A binder for this protein, a C4-type zinc ribbon domain-containing protein from the FCB group of bacteria, faces a mixed surface. Aromatic and aliphatic side chains lie among acidic and basic ones, so covering the oily parts risks stripping water from a charge without offering it a partner. All structures and binding effects described here come from computation, and none has been measured.

Target sequence: MKEHAVKEELEHLVILNDIELLIDDLGKGNDAIERELGFDVSRKSDLEEARNRTRDKCNADLLRRYDRIRRKYGRVIAPVFDGVCYGCFQRLPTQLAQENRNEEILSCPHCGRFLYFMR

Starting binder sequence: MLKKLKKKLIKRVRESKEDPETYMISIMRLLKSILDRDDDDDDLEELKEIFEAVYREVRIKLVNKELESQ

Computed backbone of the complex, before any changes:
């Protein structure tokens, strides 16, 4: 379990993105996902329920921004490490390149993804 | 050259017993060092593809761990 502080709204968006991308992969018959999950129909149903619950927890304004980015790129969450947005691989402005910013809801000025600081 | 790196990293993620997030930082550090040494646009696009695939494998492991902990 993570010990560093992460804003609850950001955690919900991270979880939602993971779930939705897994559901997409299951719809495409991705062999890697099937091997990792021990794939069956009940597993996909569990993910759909988790998706709905997670979406219900999300702040409505943030969810609208999330959905726009989700349609454009698929992956909405961009890890940040050493001052770089790993969504678009552009260097972040110095004010955004600081560490441990997960108690804030921050977005990359280049790609719009929600930033998740790995340190 | 970078195609072989992608396959190696995916295999390593699948087989690793390390904490997924700690392992992810190690991978990001490696990819950043390659990015810093290589300014070829074609290599940049390949590095992005490697990151996308590897990150996805790490997130799969994290979701599986969460589902199993219920």
């Amino acid at each position: 379990m993570k010990e560093h502080a992460v804003k609850e709204e950001l955690e919900h968006l991270v979880i939602l993105n993971d779930i939705e991308l897994l559901i997409d992969d299951l719809g495409k018959g991705n062999d890697a996902i099937e091997r990792e999950l021990g794939f069956d129909v009940s597993r996909k149903s569990d993910l759909e329920e988790a998706r709905n619950r997670t979406r219900d927890k999300c702040n409505a304004d943030l969810l609208r921004r999330y959905d726009r980015i989700r349609r454009k790129y698929g992956r909405v969450i961009a890890p940040v490490f050493d001052g770089v947005c790993y969504g678009c691989f552009q260097r972040l402005p110095t004010q955004l390149a600081q560490e441990n910013r997960n108690e804030e809801i921050l977005s990359c000025p280049h790609c719009g993804r929600f930033l998740y600081f790995m340190r | 050259m970078l195609k072989k790196l992608k396959k190696k990293l995916i295999k390593r993620v699948r087989e690793s017993k390390e904490d997924p997030e700690t392992y992810m930082i190690s991978i990001m550090r490696l990819l950043k060092s390659i990015l810093d040494r290589d300014d070829d646009d074609d290599d940049l696009e390949e590095l992005k593809e490697i990151f996308e695939a590897v990150y996805r494998e790490v997130r799969i492991k994290l979701v599986n761990k969460e589902l199993e902990s219920q």

The binder is a 70-residue helical miniprotein. From its second helix, Met28 lies against the target's Pro79, Phe81, Tyr86 and Met118. From its third, Phe51 meets the target's Pro79, Tyr86 and Phe89, while Glu52, Arg56 and Arg59 form salt bridges with target Arg75, Asp25 and Asp18, respectively. Each round changes the template, the best binder so far, and is judged against it. Changes arrive in groups, so their individual effects can only be inferred.

Round 1 combines p.Lys48Arg, p.Glu52Phe and p.Asn64Glu in the third helix, and computed binding goes down. Positions 48 and 64 keep their contacts with target Phe89 and Leu37. Phe52 still rests on target Arg75 but cannot pair with its charge, a plausible cost.

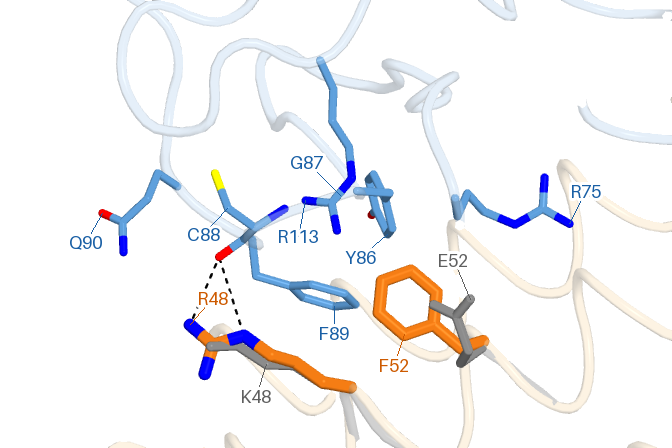
p.Glu52Phe and p.Lys48Arg near target Arg75 and Phe89, with old side chains gray, new ones orange and target residues blue. Throughout, dashed lines are the polar contacts of just the one model drawn; the text counts only contacts that most of the models share.

In round 2, p.Leu44Ile and p.Tyr55Phe are predicted to be tolerated. Position 44 gives up only a faint touch on target Phe89. Phe55 covers target Arg75 and Pro79 as tyrosine does, suggesting that the hydroxyl matters little in this template, which stays unchanged.

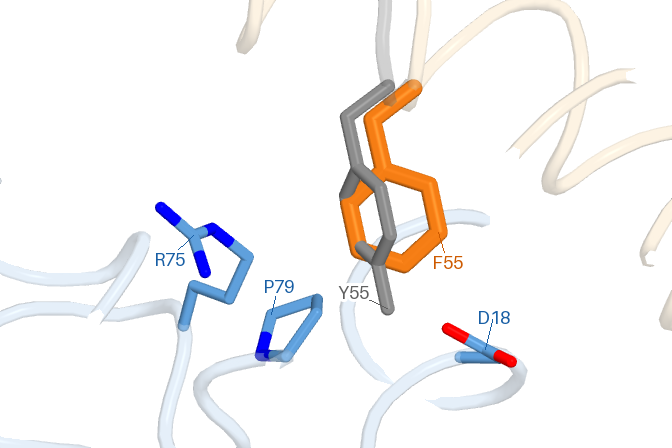
p.Tyr55Phe with target Asp18, Arg75 and Pro79.

Round 3 brings p.Leu47Pro and p.Glu52Gln, a pair predicted to be damaging. Neutral Gln52 loses the salt bridge to target Arg75, and position 47 no longer brushes target Phe89. Proline, lacking a backbone NH, may also disturb the third helix.

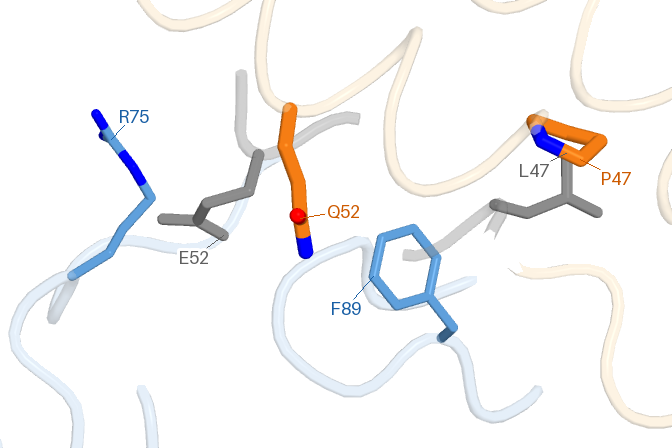
p.Glu52Gln and p.Leu47Pro beside target Arg75 and Phe89.

With p.Val13Ala and p.Leu62Ile, the round 4 design is predicted to bind more tightly. Position 13, in the first helix, makes no lasting contact before or after, and Ile62 only begins to graze target Ile15 and Asp18. Elsewhere, binder Tyr55 leaves target Pro79 and hydrogen-bonds to Asp18, while binder Phe51 reaches target Arg75. The benefit may therefore be indirect. Both changes enter the template.

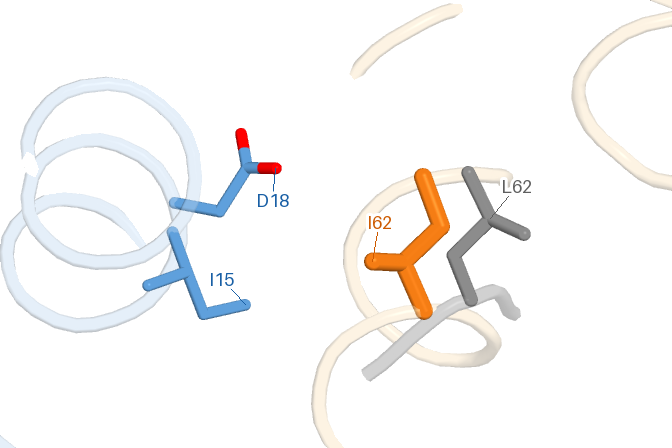
p.Leu62Ile next to target Ile15 and Asp18.

Round 5 introduces p.Phe51Ile and p.Glu52Pro, and computed binding falls sharply. The smaller Ile51 retains target Tyr86 and Phe89 but misses Arg75 and Pro79. Pro52 removes the neighbouring salt bridge and probably strains the helix, and the whole binder shifts on the target.

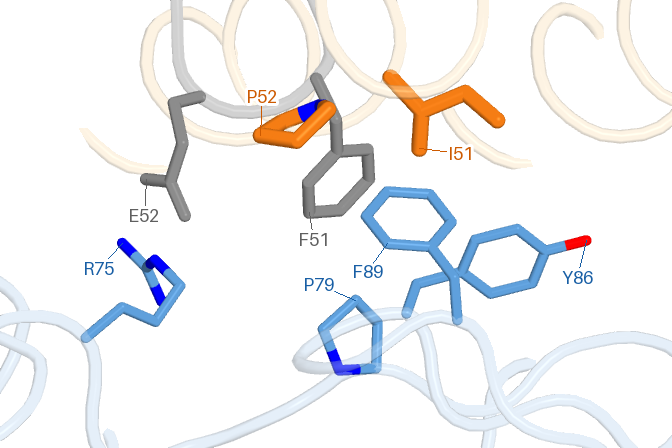
p.Phe51Ile and p.Glu52Pro with target Arg75, Pro79, Tyr86 and Phe89.

The round 6 changes, p.Met28Leu, p.Asp36Ile and p.Lys48Phe, are predicted to be severely damaging. Leu28 keeps target Phe81 and Tyr86 but loses Pro79 and Met118, perhaps because it lacks methionine's long, flexible reach. Position 36 loses a marginal contact with target Arg91, and position 48 stays on target Phe89.

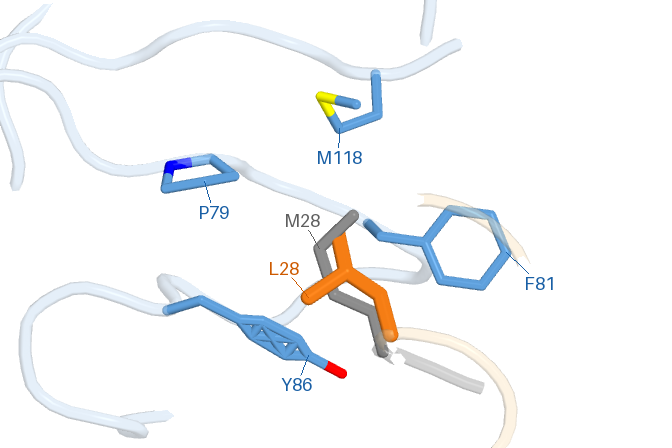
p.Met28Leu among target Pro79, Phe81, Tyr86 and Met118.

Round 7 shortens two side chains with p.Ile60Val and p.Ile62Val, and the design is predicted to bind more weakly. Position 60 trades target Ile33 for Leu37, and position 62 now skims only target Ile15. Binder Tyr55 also loses its hydrogen bond to target Asp18, reversing a gain from round 4.

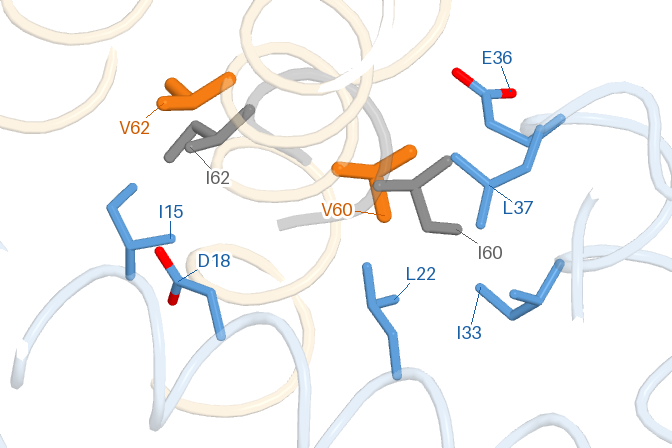
p.Ile60Val and p.Ile62Val with target Ile15, Asp18, Ile33 and Leu37.

In round 8, p.Glu21Ala, p.Leu35Glu and p.Phe51Tyr send computed binding far down. In the second helix, Ala21 lets go of target Met118, and Glu35 abandons leucine's light contact with target Val84 and Phe89. Tyr51 loses target Arg75 and Pro79, so its added hydroxyl may fit poorly on this largely nonpolar patch.

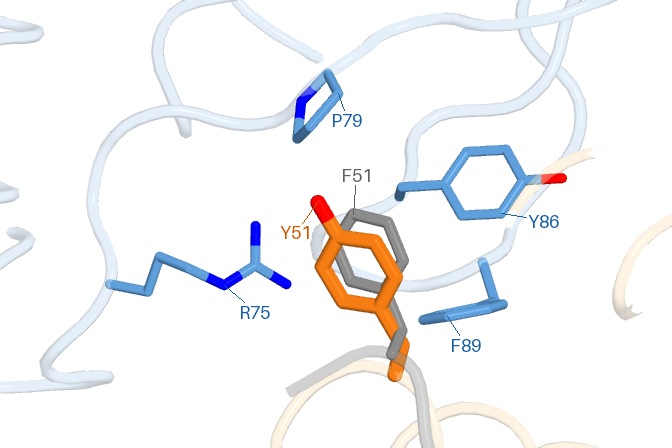
p.Phe51Tyr with target Arg75, Pro79, Tyr86 and Phe89.

Round 9 tests p.Met28Val, p.Lys32Ser and p.Lys48Phe, and the design is predicted to bind much more weakly. Like leucine, valine at 28 falls short of target Pro79 and Met118. Ser32 hydrogen-bonds to target Asp82 but gives up lysine's salt bridge there and its contact with Val84. Phe48 again stays on target Phe89, though a contribution to both setbacks cannot be excluded.

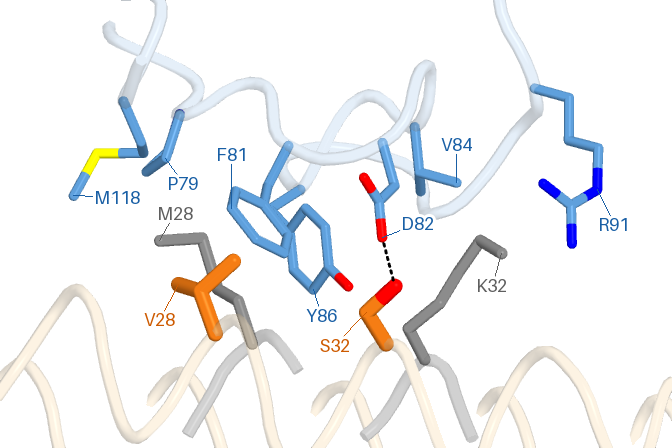
p.Lys32Ser and p.Met28Val near target Pro79, Asp82, Val84 and Met118.

For round 10, p.Lys48Glu and p.Glu52His are predicted to be highly damaging. Glu48 remains against target Phe89, and His52 hydrogen-bonds to target Arg75. A mostly neutral histidine is probably a poor substitute for a carboxylate opposite that arginine.

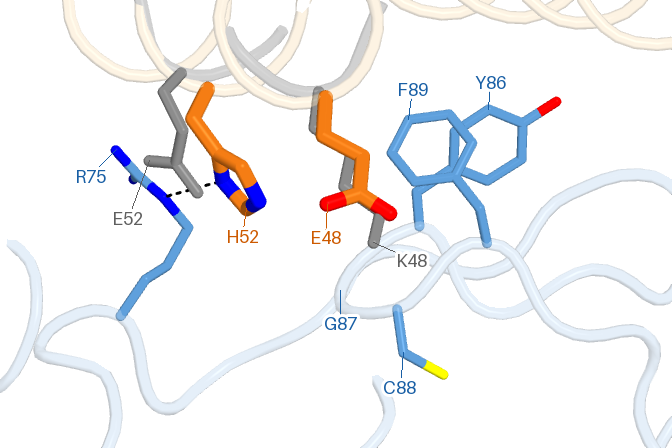
p.Glu52His and p.Lys48Glu beside target Arg75 and Phe89.

Round 11 joins p.Asp19Asn, p.Leu35Phe and p.Arg56Gln, and computed binding drops. Loop position 19 loses a faint contact with target Met1, and the bulkier Phe35 finds no stable partner. Gln56 exchanges a salt bridge to target Asp25 and a hydrogen bond to Asn30 for a hydrogen bond to Arg75, likely an unfavorable trade.

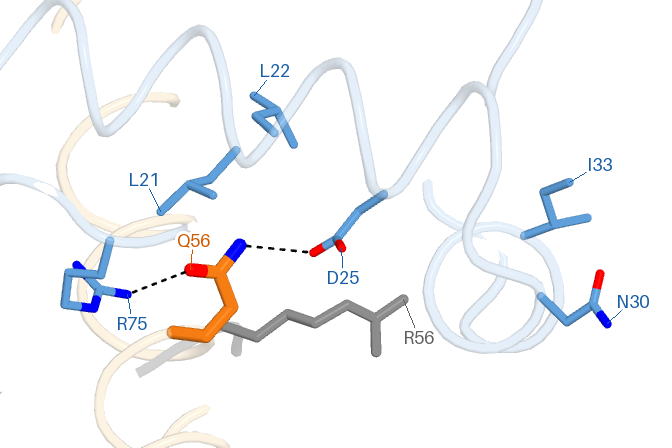
p.Arg56Gln with target Asp25, Asn30 and Arg75.

In round 12, p.Glu52Tyr, p.Arg56Tyr and p.Ile60Asp are predicted to be very damaging. The binder cannot be placed reliably, so its new contacts are unknown. The changes remove the charged partners of target Arg75 and Asp25 and put an acid where isoleucine meets target Ile33, any of which could contribute.

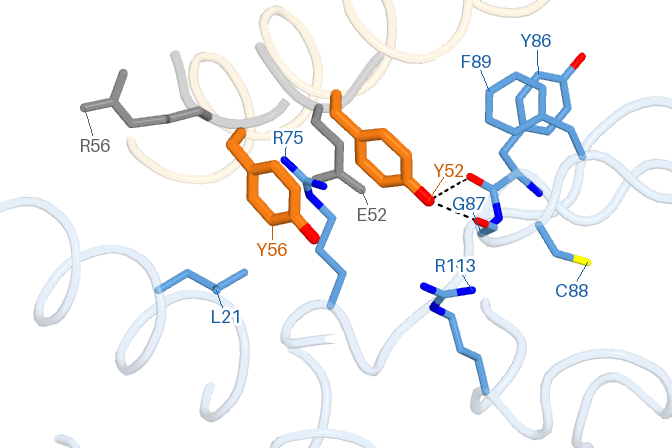
p.Arg56Tyr and p.Glu52Tyr with target Leu21, Arg75 and Phe89.

Round 13 makes p.Leu47Lys, p.Arg59His and p.Asn64Asp, and computed binding goes steeply down. Position 47 still just touches target Phe89. His59 hydrogen-bonds to target Asp25 but forfeits arginine's salt bridge with Asp18. Asp64 loses the hydrogen bond to target Arg43, a reminder that opposite charges do not automatically pair.

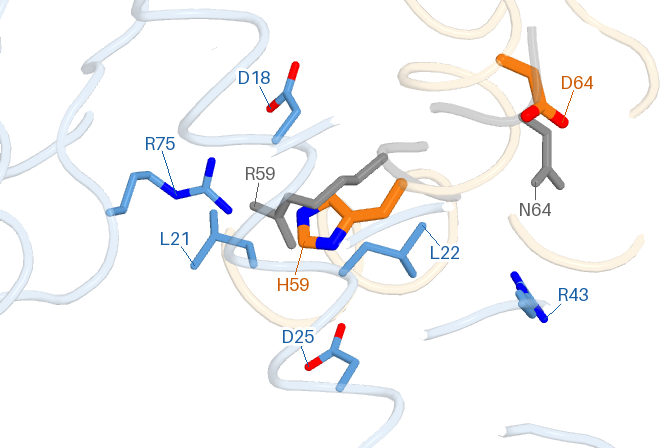
p.Arg59His and p.Asn64Asp with target Asp18, Asp25 and Arg43.

Round 14 applies p.Leu35Met and p.Gln70Met, which together are predicted to be advantageous. Met35 settles against target Tyr86 and Phe89, apparently reaching a surface that leucine only grazes and that glutamate and phenylalanine miss. At the binder's tail, Met70 firms up a slight contact with target Ala50. Both are carried into the template.

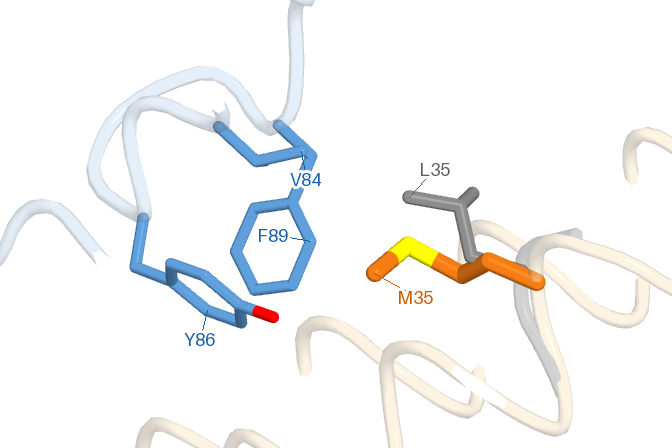
p.Leu35Met against target Val84, Tyr86 and Phe89.

Given p.Arg14Phe and p.Phe51Ile in round 15, the binder is predicted to bind far more weakly. Phe14, in the first helix, gains only a fleeting contact with target Arg35. Ile51 keeps target Tyr86 but loses Arg75, Pro79 and Phe89. No helix-breaking proline accompanies it this time, which strengthens the case that the phenyl ring matters.

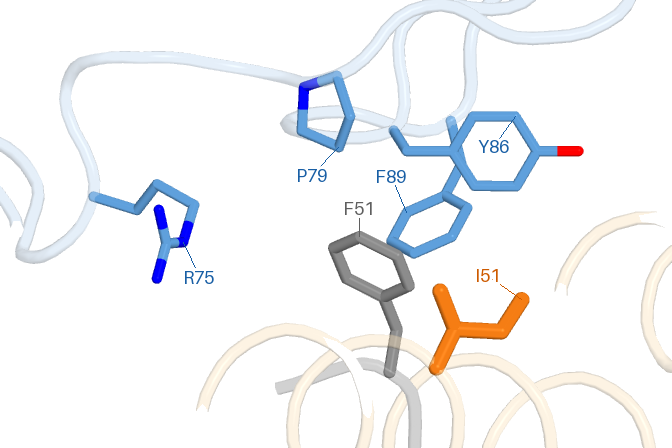
p.Phe51Ile with target Arg75, Pro79, Tyr86 and Phe89.

In round 16, p.Met24Leu and p.Met28Gln lower computed binding greatly. Position 24 moves from the fringe of target Met118 onto Phe81. Gln28 hydrogen-bonds to target Tyr86 but, like leucine and valine, loses Pro79 and Met118. Length without nonpolar character seems insufficient here.

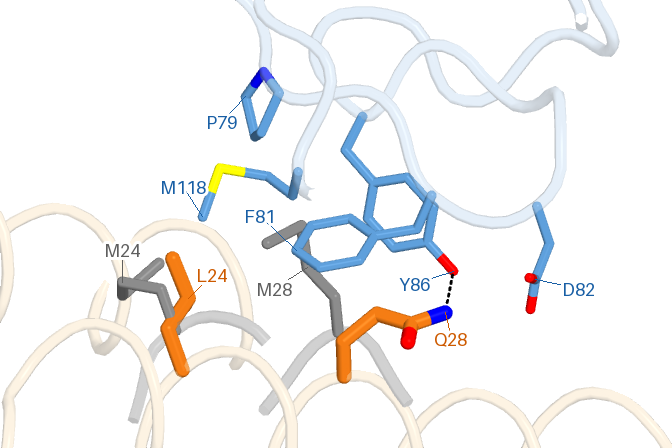
p.Met28Gln and p.Met24Leu among target Pro79, Phe81, Tyr86 and Met118.

Round 17 pairs p.Ile60Leu with p.Glu66Leu, and computed binding holds about steady. Leu60 keeps target Leu37 and swaps Ile33 and Glu36 for Leu22, while position 66 moves from target Ile15 to Ile19. These look like even exchanges, and the template stands.

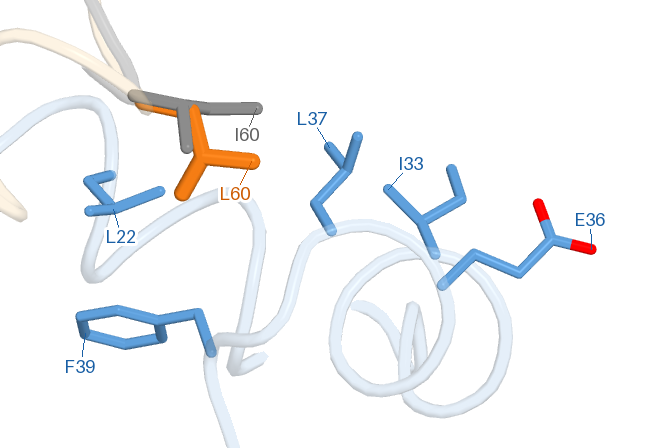
p.Ile60Leu near target Leu22, Ile33, Glu36 and Leu37.

In round 18, p.Lys48Gln and p.Glu66Phe are predicted to be tolerated. Gln48 stays on target Phe89 and hydrogen-bonds to the backbone of Cys88, while Phe66 spans target Ile15 and Ile19. The extra contacts bring no clear net benefit, and neither change is adopted here.

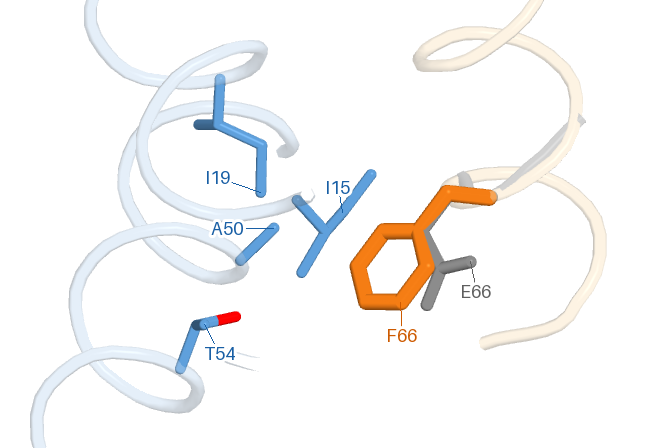
p.Glu66Phe with target Ile15, Ile19, Ala50 and Thr54.

Round 19 combines p.Ile60Pro, p.Glu66Phe and p.Glu68Asp, and computed binding goes up. Pro60 leaves target Ile33, Glu36 and Leu37 and lightly touches Leu22, Gly38 and Phe39. Phe66 again covers target Ile15 and Ile19. Asp68 forms a salt bridge with target Arg43 where glutamate had no partner, and binder Asn64 and Leu67 engage that arginine too. Proline may redirect the end of the helix to allow this, although no variant separates its effect from that of Asp68. All three changes join the template.

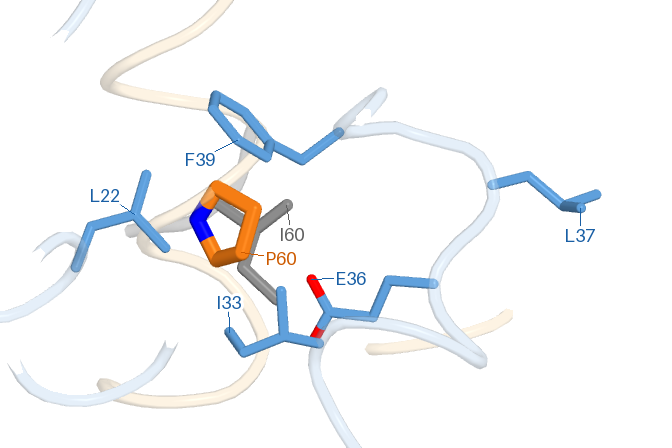
p.Ile60Pro with target Leu22, Ile33, Glu36, Leu37 and Phe39.

This template is the best design overall, carrying p.Val13Ala, p.Leu35Met, p.Ile60Pro, p.Leu62Ile, p.Glu66Phe, p.Glu68Asp and p.Gln70Met. It is predicted to bind far more tightly than the starting binder, with a confidently modelled interface.

Final binder sequence: MLKKLKKKLIKRARESKEDPETYMISIMRLLKSIMDRDDDDDDLEELKEIFEAVYREVRPKIVNKFLDSM

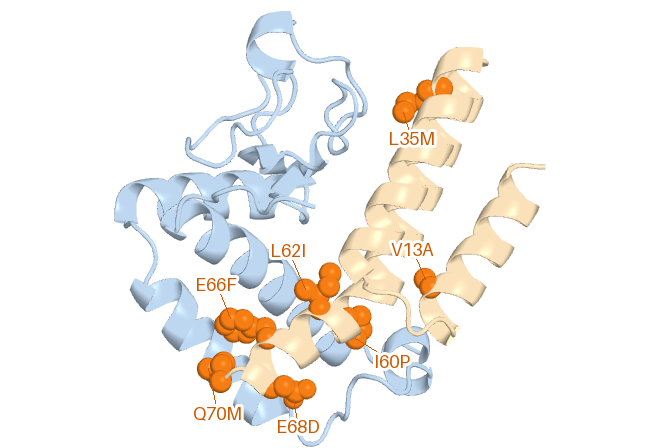
The whole final complex, with the target pale blue, the binder pale orange and side chains that differ from the start as orange spheres.

The predictions favor a binder that covers the target's patch of Pro79, Phe81, Tyr86, Phe89 and Met118 with flexible methionines at 28 and 35 and a plain phenyl ring at 51. Around these, they favor matched charges: binder Lys32 for target Asp82, Glu52 for Arg75, Arg56 for Asp25 and Arg59 for Asp18. The far end of the third helix offers more latitude, and the best combination has Pro60, Ile62, an acid at 68 facing target Arg43, and nonpolar residues at 66 and 70 against the target's helices. The predictions argue against branched or polar replacements at 28, isoleucine or tyrosine at 51, proline at 47 or 52, and trading an established salt bridge for a neutral hydrogen bond.